Interviewer: The starting design is a 66-residue minibinder against a surface-adhesin protein from Pasteurella.

Target: MKKWGFMMISMFGLVACNAPVPVEKPQPPEIVLTLPTLIESGFVRLEQNPNQFIDAQRVKKDPLNPNQVHFDVVENFEKAVYAYPEQPERYAKSLRQVYFVNCESHGLALVSATYHADFWGKGEASPTQIQHLSLAKHYMHSPHKILGQVICKGIYRN

Starting binder: MYLDDIDESNPEDALRKLAEFAREILAENGVEVSLEEVEEVLKKIPGDSLLEKATQIVEYKVKEAQ

Computed backbone of the complex, before any changes:
Amino acid sequence: MKKWGFMMISMFGLVACNAPVPVEKPQPPEIVLTLPTLIESGFVRLEQNPNQFIDAQRVKKDPLNPNQVHFDVVENFEKAVYAYPEQPERYAKSLRQVYFVNCESHGLALVSATYHADFWGKGEASPTQIQHLSLAKHYMHSPHKILGQVICKGIYRN
Amino acid sequence: MYLDDIDESNPEDALRKLAEFAREILAENGVEVSLEEVEEVLKKIPGDSLLEKATQIVEYKVKEAQ
């Protein structure tokens, strides 16, 4: 599509609405975080990411379905995530995701995700809902069956 | 057996217990391996935690058997 020739006039050569993609959009500063070196009490590292953990103190049986177990996965960020829309310079240091696993089928489902101001899924929760982002489906299929079996057999305490 | 009940201060005992745990899950997946073989593979697994190692060894052996 070769319309650029028509714009030679006025221009503003690069001002034409059909040519430039400005990169002048304000960007919040990139803040590199210092990850904790000590694993918080009650947290167990997951294999998929050295920055992801299960909060073993939040593993619990569903009160209405004894074959279903809820657990939290916490990710500590290496880079700040700006997750507070009313406070644009405020950032989160971690994400807490709530999963459940069916201990019969070992299928996993992501229930919710919440940004937190401090590491380990602690501190003020962001009011931003991430439900559309939390519908990632990679934990609902066969490669995650083993994780479900390990959790159901090895971590859950009643 | 719960993974957080394994005392990691005795590495040989911890390895054996983790291998027993993994072997049970392997059996549930139709994979029969000796405890000794699971122990030997676990020594080579790079994970930093018992959860990570248990998940890796079971995934590895199940995939190997397919």

How does it sit?

Designer: The binder's opening loop meets target Gly154, Tyr156 and Arg157. Its first helix lies against target Gln149, Val150 and Lys153, and its third against Leu46, Glu47, Ile54 and Ile146. All structures and binding effects here are computed, not measured.

Interviewer: The first trial changes binder aspartate 5 to tyrosine, serine 49 to tryptophan and leucine 51 to phenylalanine. Is binding better?

Designer: Asp5 pairs with target Arg157, Ser49 grazes Val44 and Arg45, and Leu51 rests on Leu46 and Ile54. Predicted binding is worse. No reliable pose emerges, so crowding by the larger rings is only a guess.

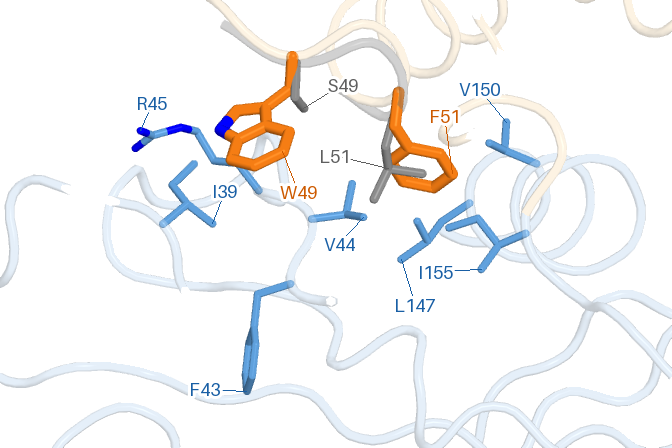
Leucine 51 to phenylalanine and serine 49 to tryptophan, overlaid on the earlier pose near target Val44 and Arg45, with old side chains gray, new ones orange and target residues blue. Each close-up shows one of several predicted models, with close polar atoms joined by dashes; the text follows the consensus of the predictions, so the two can differ.

Interviewer: Do leucine 3 to tyrosine, isoleucine 25 to glutamine and alanine 54 to isoleucine disrupt association?

Designer: Leu3 hydrogen-bonds to target Gly154, backbone to backbone. Ile25 contacts target Gln149, Val150 and Lys153, and Ala54 skims Val150. Yes, predicted association is severely disrupted. There is no dependable pose, though making position 25 polar may spoil hydrophobic packing.

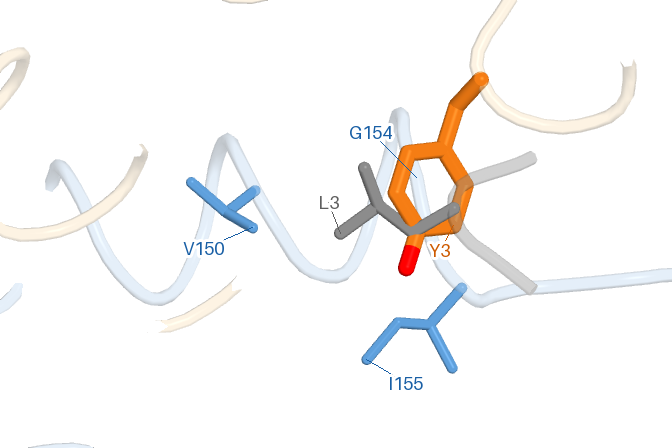
Leucine 3 to tyrosine, overlaid on the earlier pose near target Val150, Gly154 and Ile155.

Interviewer: Are leucine 51 to aspartate and glutamine 56 to lysine beneficial?

Designer: Leu51 sits against target Leu46 and Ile54, and Gln56 hydrogen-bonds to Glu47. No, they are predicted to be highly detrimental. The pose is uncertain, but burying a charge among hydrophobic residues is a plausible cost.

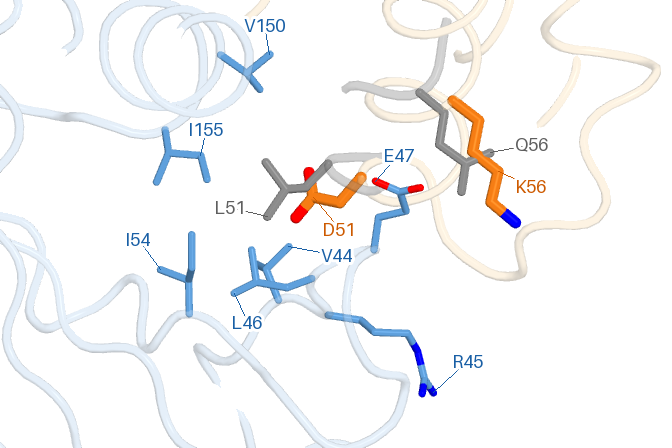
Leucine 51 to aspartate and glutamine 56 to lysine, overlaid on the earlier pose near target Leu46, Glu47 and Ile54.

Interviewer: What does aspartate 48 to tyrosine do to the strength of the complex?

Designer: This loop residue only brushes target Arg45. Nothing notable is predicted. Binder Tyr48 and Glu52 both settle against Arg45, apparently to little profit.

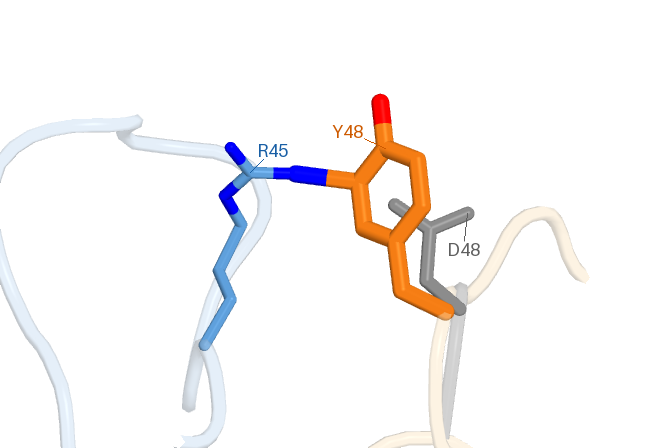
Aspartate 48 to tyrosine beside target Arg45, with the old binder overlaid on the new pose.

Interviewer: Is binding better after valine 58 to isoleucine?

Designer: Val58, in the third helix, touches target Ile146. Predicted binding is unchanged, and isoleucine keeps the same partner. The starting design remains the parent, the best so far, on which each trial builds.

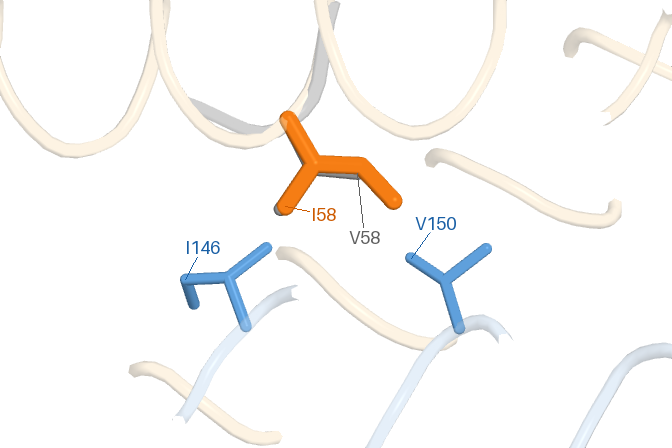
Valine 58 to isoleucine near target Ile146 and Val150, with the old binder overlaid on the new pose.

Interviewer: Does glutamate 59 to phenylalanine disrupt association?

Designer: Glu59 also leans on target Ile146. No, predicted association is greatly promoted, and this becomes the parent. The ring reaches target Leu46, Glu47, Gln48, Ile146 and Leu147, probably covering that largely hydrophobic patch better. The pose also shifts, which may contribute: binder Glu28 gains a hydrogen bond to Gln149, while binder Asp4 and Glu24 lose their salt bridges.

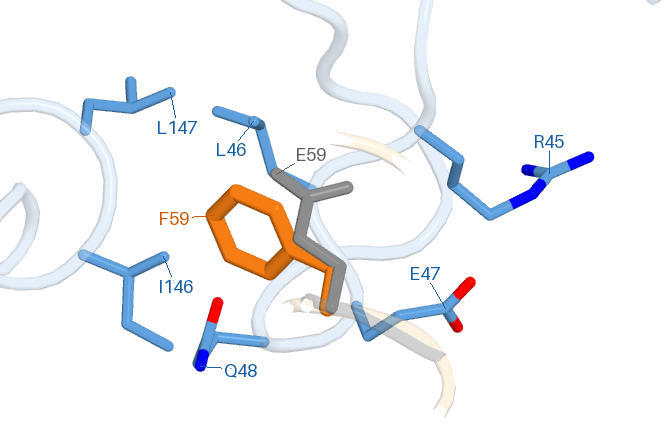
Glutamate 59 to phenylalanine near target Leu46, Ile146 and Leu147, with the old binder overlaid on the new pose.

Interviewer: Can threonine 55 to leucine with glutamine 56 to lysine be regarded as beneficial?

Designer: Both old residues touch target Val44 in this parent. Yes, the pair is predicted to be beneficial and is carried forward. Leu55 extends to target Ile54 and Val150, Lys56 stays on Val44, and binder Asp48 gains a hydrogen bond to Ser41. Leucine's hydrophobic reach may help, but neither substitution is tested alone.

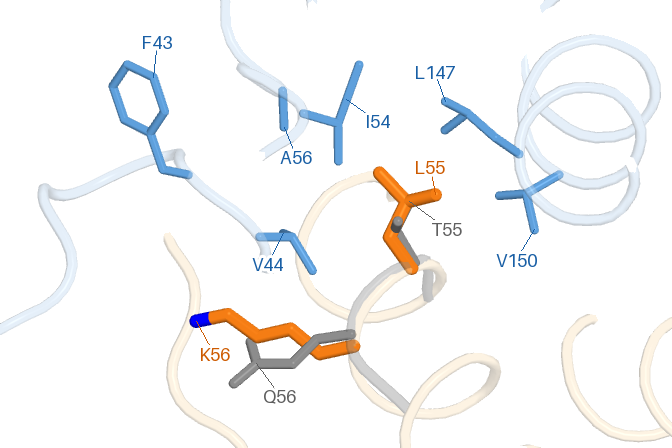
Threonine 55 to leucine and glutamine 56 to lysine near target Val44, Ile54 and Val150.

Interviewer: What does lysine 63 to histidine do to the complex?

Designer: Lys63, late in the third helix, hardly reaches target Glu47. Computed strength is about the same, and histidine stays just as peripheral.

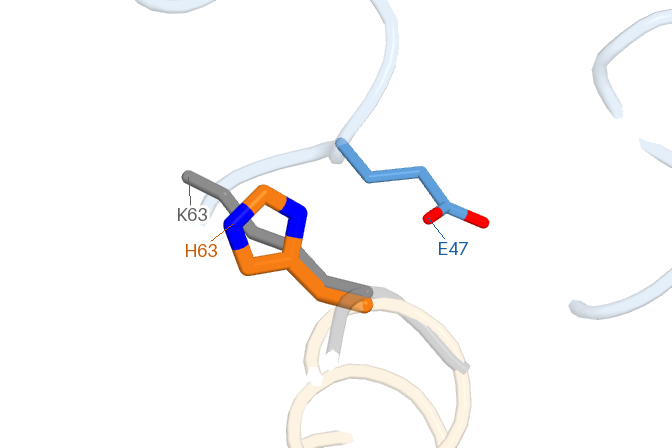
Lysine 63 to histidine beside target Glu47.

Interviewer: Is binding better after leucine 55 to isoleucine, or not?

Designer: Leu55 nestles among target Val44, Ile54 and Val150. Not better; predicted binding is unchanged. Isoleucine keeps those partners and adds Leu147, suggesting either hydrophobic shape fits.

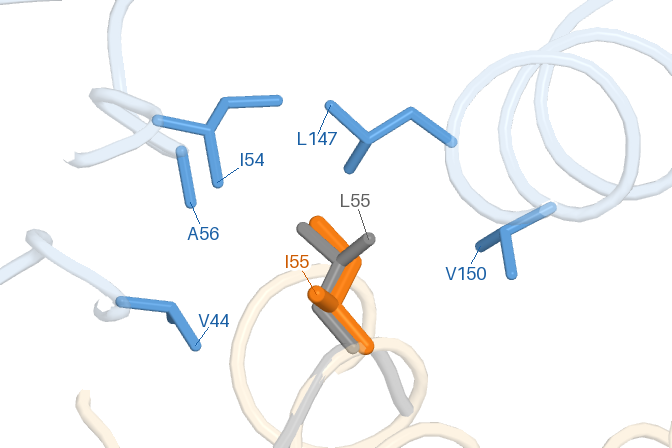
Leucine 55 to isoleucine near target Val44, Ile54, Leu147 and Val150.

Interviewer: Do aspartate 5 to glycine, glutamate 52 to threonine and phenylalanine 59 to histidine disrupt association?

Designer: Asp5 pairs with target Arg157, and Glu52 hydrogen-bonds to the Gly42 backbone. Phe59 covers target Val44, Leu46, Ile146 and Leu147. Yes, modelled association is disrupted. The salt bridge and hydrogen bond disappear, and the more polar His59 keeps only Leu46 and Ile146. Any of these losses could matter.

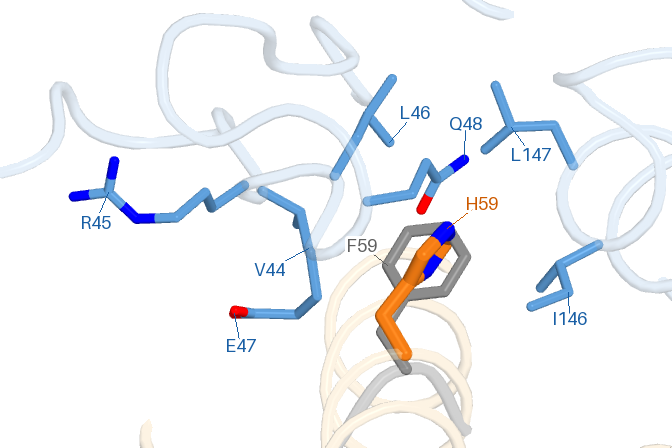
Phenylalanine 59 to histidine near target Val44, Leu46, Ile146 and Leu147.

Interviewer: Is glutamine 66 to asparagine beneficial?

Designer: Gln66, at the binder's tail, grazes target Glu47. No, the substitution is predicted to be inconsequential. Asparagine makes no lasting contact, and there was probably little to lose.

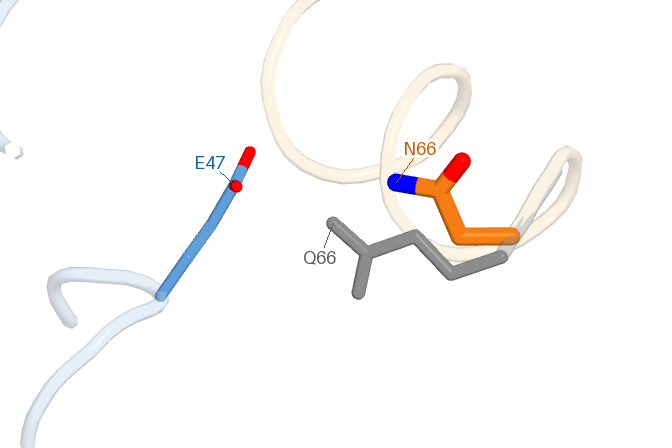
Glutamine 66 to asparagine near target Glu47.

Interviewer: What do aspartate 4 to glutamate and phenylalanine 59 to glutamate do to the complex?

Designer: Asp4 skims target Gly154, Ile155 and Arg157, while Phe59 covers its hydrophobic patch. Nothing notable happens to predicted strength. Glu4 forms a salt bridge with target Lys61. Glu59 retains Leu46 and Ile146 and hydrogen-bonds to the target's Glu47 backbone. These polar contacts may offset losing the ring, which appears dispensable in this setting.

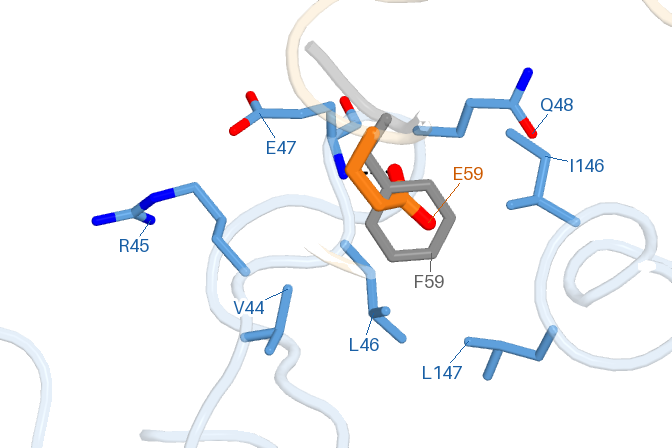
Phenylalanine 59 to glutamate near target Leu46, Glu47 and Ile146.

Interviewer: Is binding better after glutamate 24 to aspartate with leucine 55 to isoleucine?

Designer: In this parent, Glu24 again pairs with target Lys153, and Leu55 contacts Val44, Ile54 and Val150. Expected binding is unchanged. Asp24 loses the salt bridge, and Ile55 trades Val150 for Leu147, seemingly an even exchange.

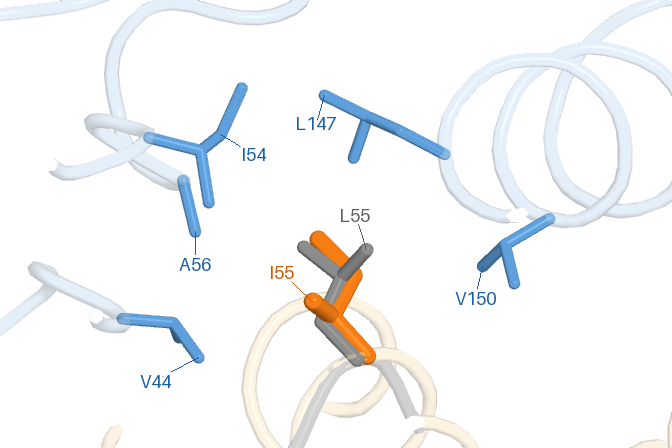
Leucine 55 to isoleucine among target Val44, Ile54, Leu147 and Val150.

Interviewer: Does glutamate 24 to aspartate alone disrupt association?

Designer: This isolates the first-helix residue paired with target Lys153. No, predicted association is unaffected. The shorter side chain loses contact, so that bridge probably contributes little.

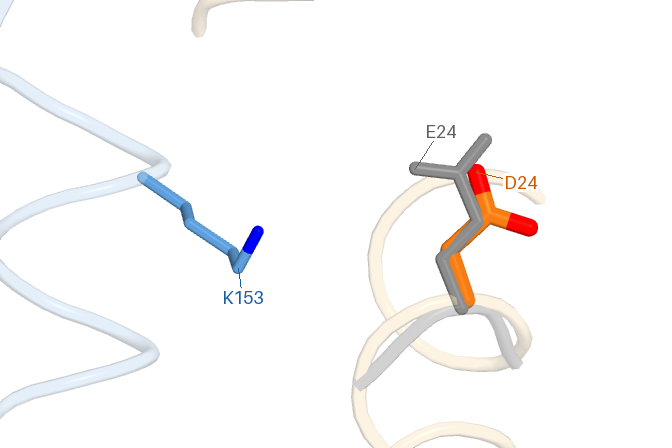
Glutamate 24 to aspartate near target Lys153.

Interviewer: Are tyrosine 2 to phenylalanine, aspartate 4 to glutamate and lysine 63 to arginine beneficial?

Designer: Tyr2 lies on target Tyr156 and Arg157, Asp4 brushes Gly154, Ile155 and Arg157, and Lys63 grazes Glu47. Yes, a benefit is predicted, and this becomes the parent. Phe2 keeps the same partners and Glu4 remains marginal. Arg63 lies against target Arg45 and Glu47 and hydrogen-bonds to the Arg45 backbone. Arginine's reach is a plausible explanation, though the three substitutions cannot be separated.

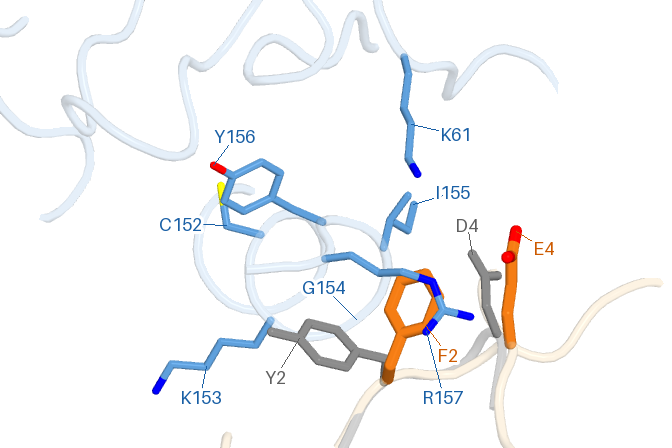
Tyrosine 2 to phenylalanine and aspartate 4 to glutamate near target Gly154, Tyr156 and Arg157.

Interviewer: What does phenylalanine 59 to leucine do to the complex?

Designer: Phe59 now touches target Val44, Leu46, Glu47, Ile146 and Leu147. Computed strength hardly changes. Leucine keeps all but Leu147, so a sizeable aliphatic group seems sufficient.

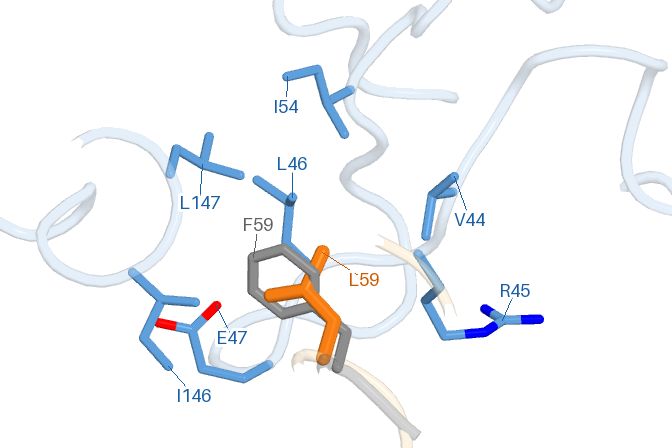
Phenylalanine 59 to leucine near target Val44, Leu46, Ile146 and Leu147.

Interviewer: Is binding better after glutamate 4 to glycine, valine 58 to tryptophan and phenylalanine 59 to valine?

Designer: Glu4 skims target Gly154 and Arg157, Val58 rests on Val150, and Phe59 spans the same patch. Predicted binding is far worse. Trp58 reaches target Glu47 and Ile146, but binder Val59 leaves the patch and Arg63 loses its hydrogen bond. Valine may be too short, tryptophan too bulky, or glycine too flexible.

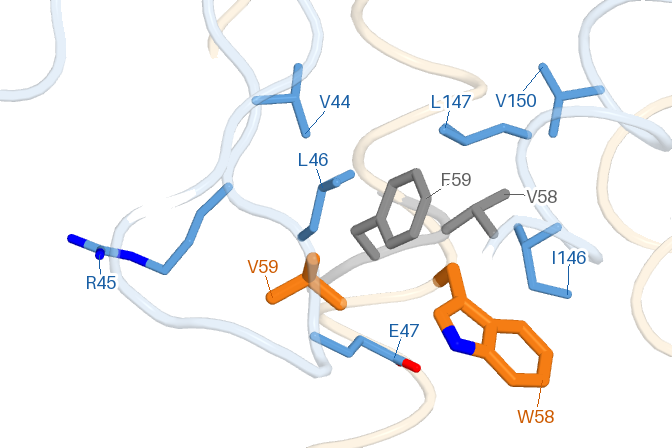
Phenylalanine 59 to valine and valine 58 to tryptophan near target Arg45, Glu47 and Ile146.

Interviewer: Which design is best overall?

Designer: The parent carrying Phe2, Glu4, Leu55, Lys56, Phe59 and Arg63. It is predicted to bind far better than the start, with a confidently modelled interface.

Its sequence: MFLEDIDESNPEDALRKLAEFAREILAENGVEVSLEEVEEVLKKIPGDSLLEKALKIVFYKVREAQ

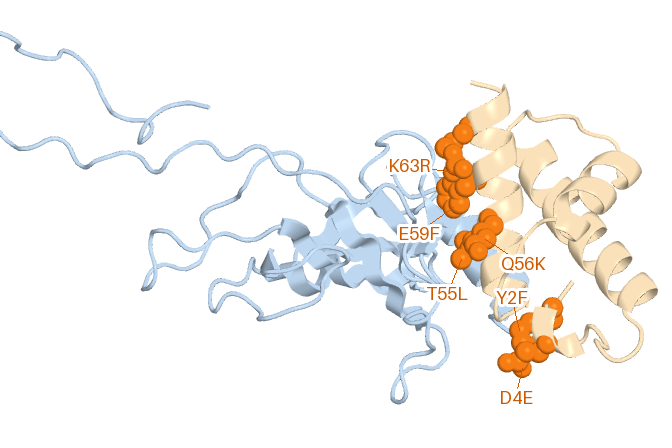
The whole final complex, with the target pale blue, the binder pale orange and side chains that differ from the start as orange spheres.

Interviewer: What does this target want from a binder?

Designer: The predictions favor a hydrophobic helix face over target Val44, Leu46, Ile54, Ile146, Leu147 and Val150. That means phenylalanine or leucine at binder position 59, although glutamate is tolerated there when introduced with Glu4. Position 55 takes leucine or isoleucine, with Leu51 kept nearby and Arg63 reaching the target backbone.

Elsewhere, the favored binder keeps an aromatic ring at position 2, Leu3's backbone bond to Gly154, and Asp5 paired with Arg157. Its Phe21 and Ile25 cover target Val150, while its Glu28 and Asn29 hydrogen-bond to Gln149. Substitutions at positions 24, 48 and 66 make little predicted difference.

The warnings all come from combined substitutions, so they are tentative: avoid charge or extra bulk at binder position 51, polarity at 25, stripping the acidic side chains from 5 and 52, and a small residue at 59 beside a bulky one at 58.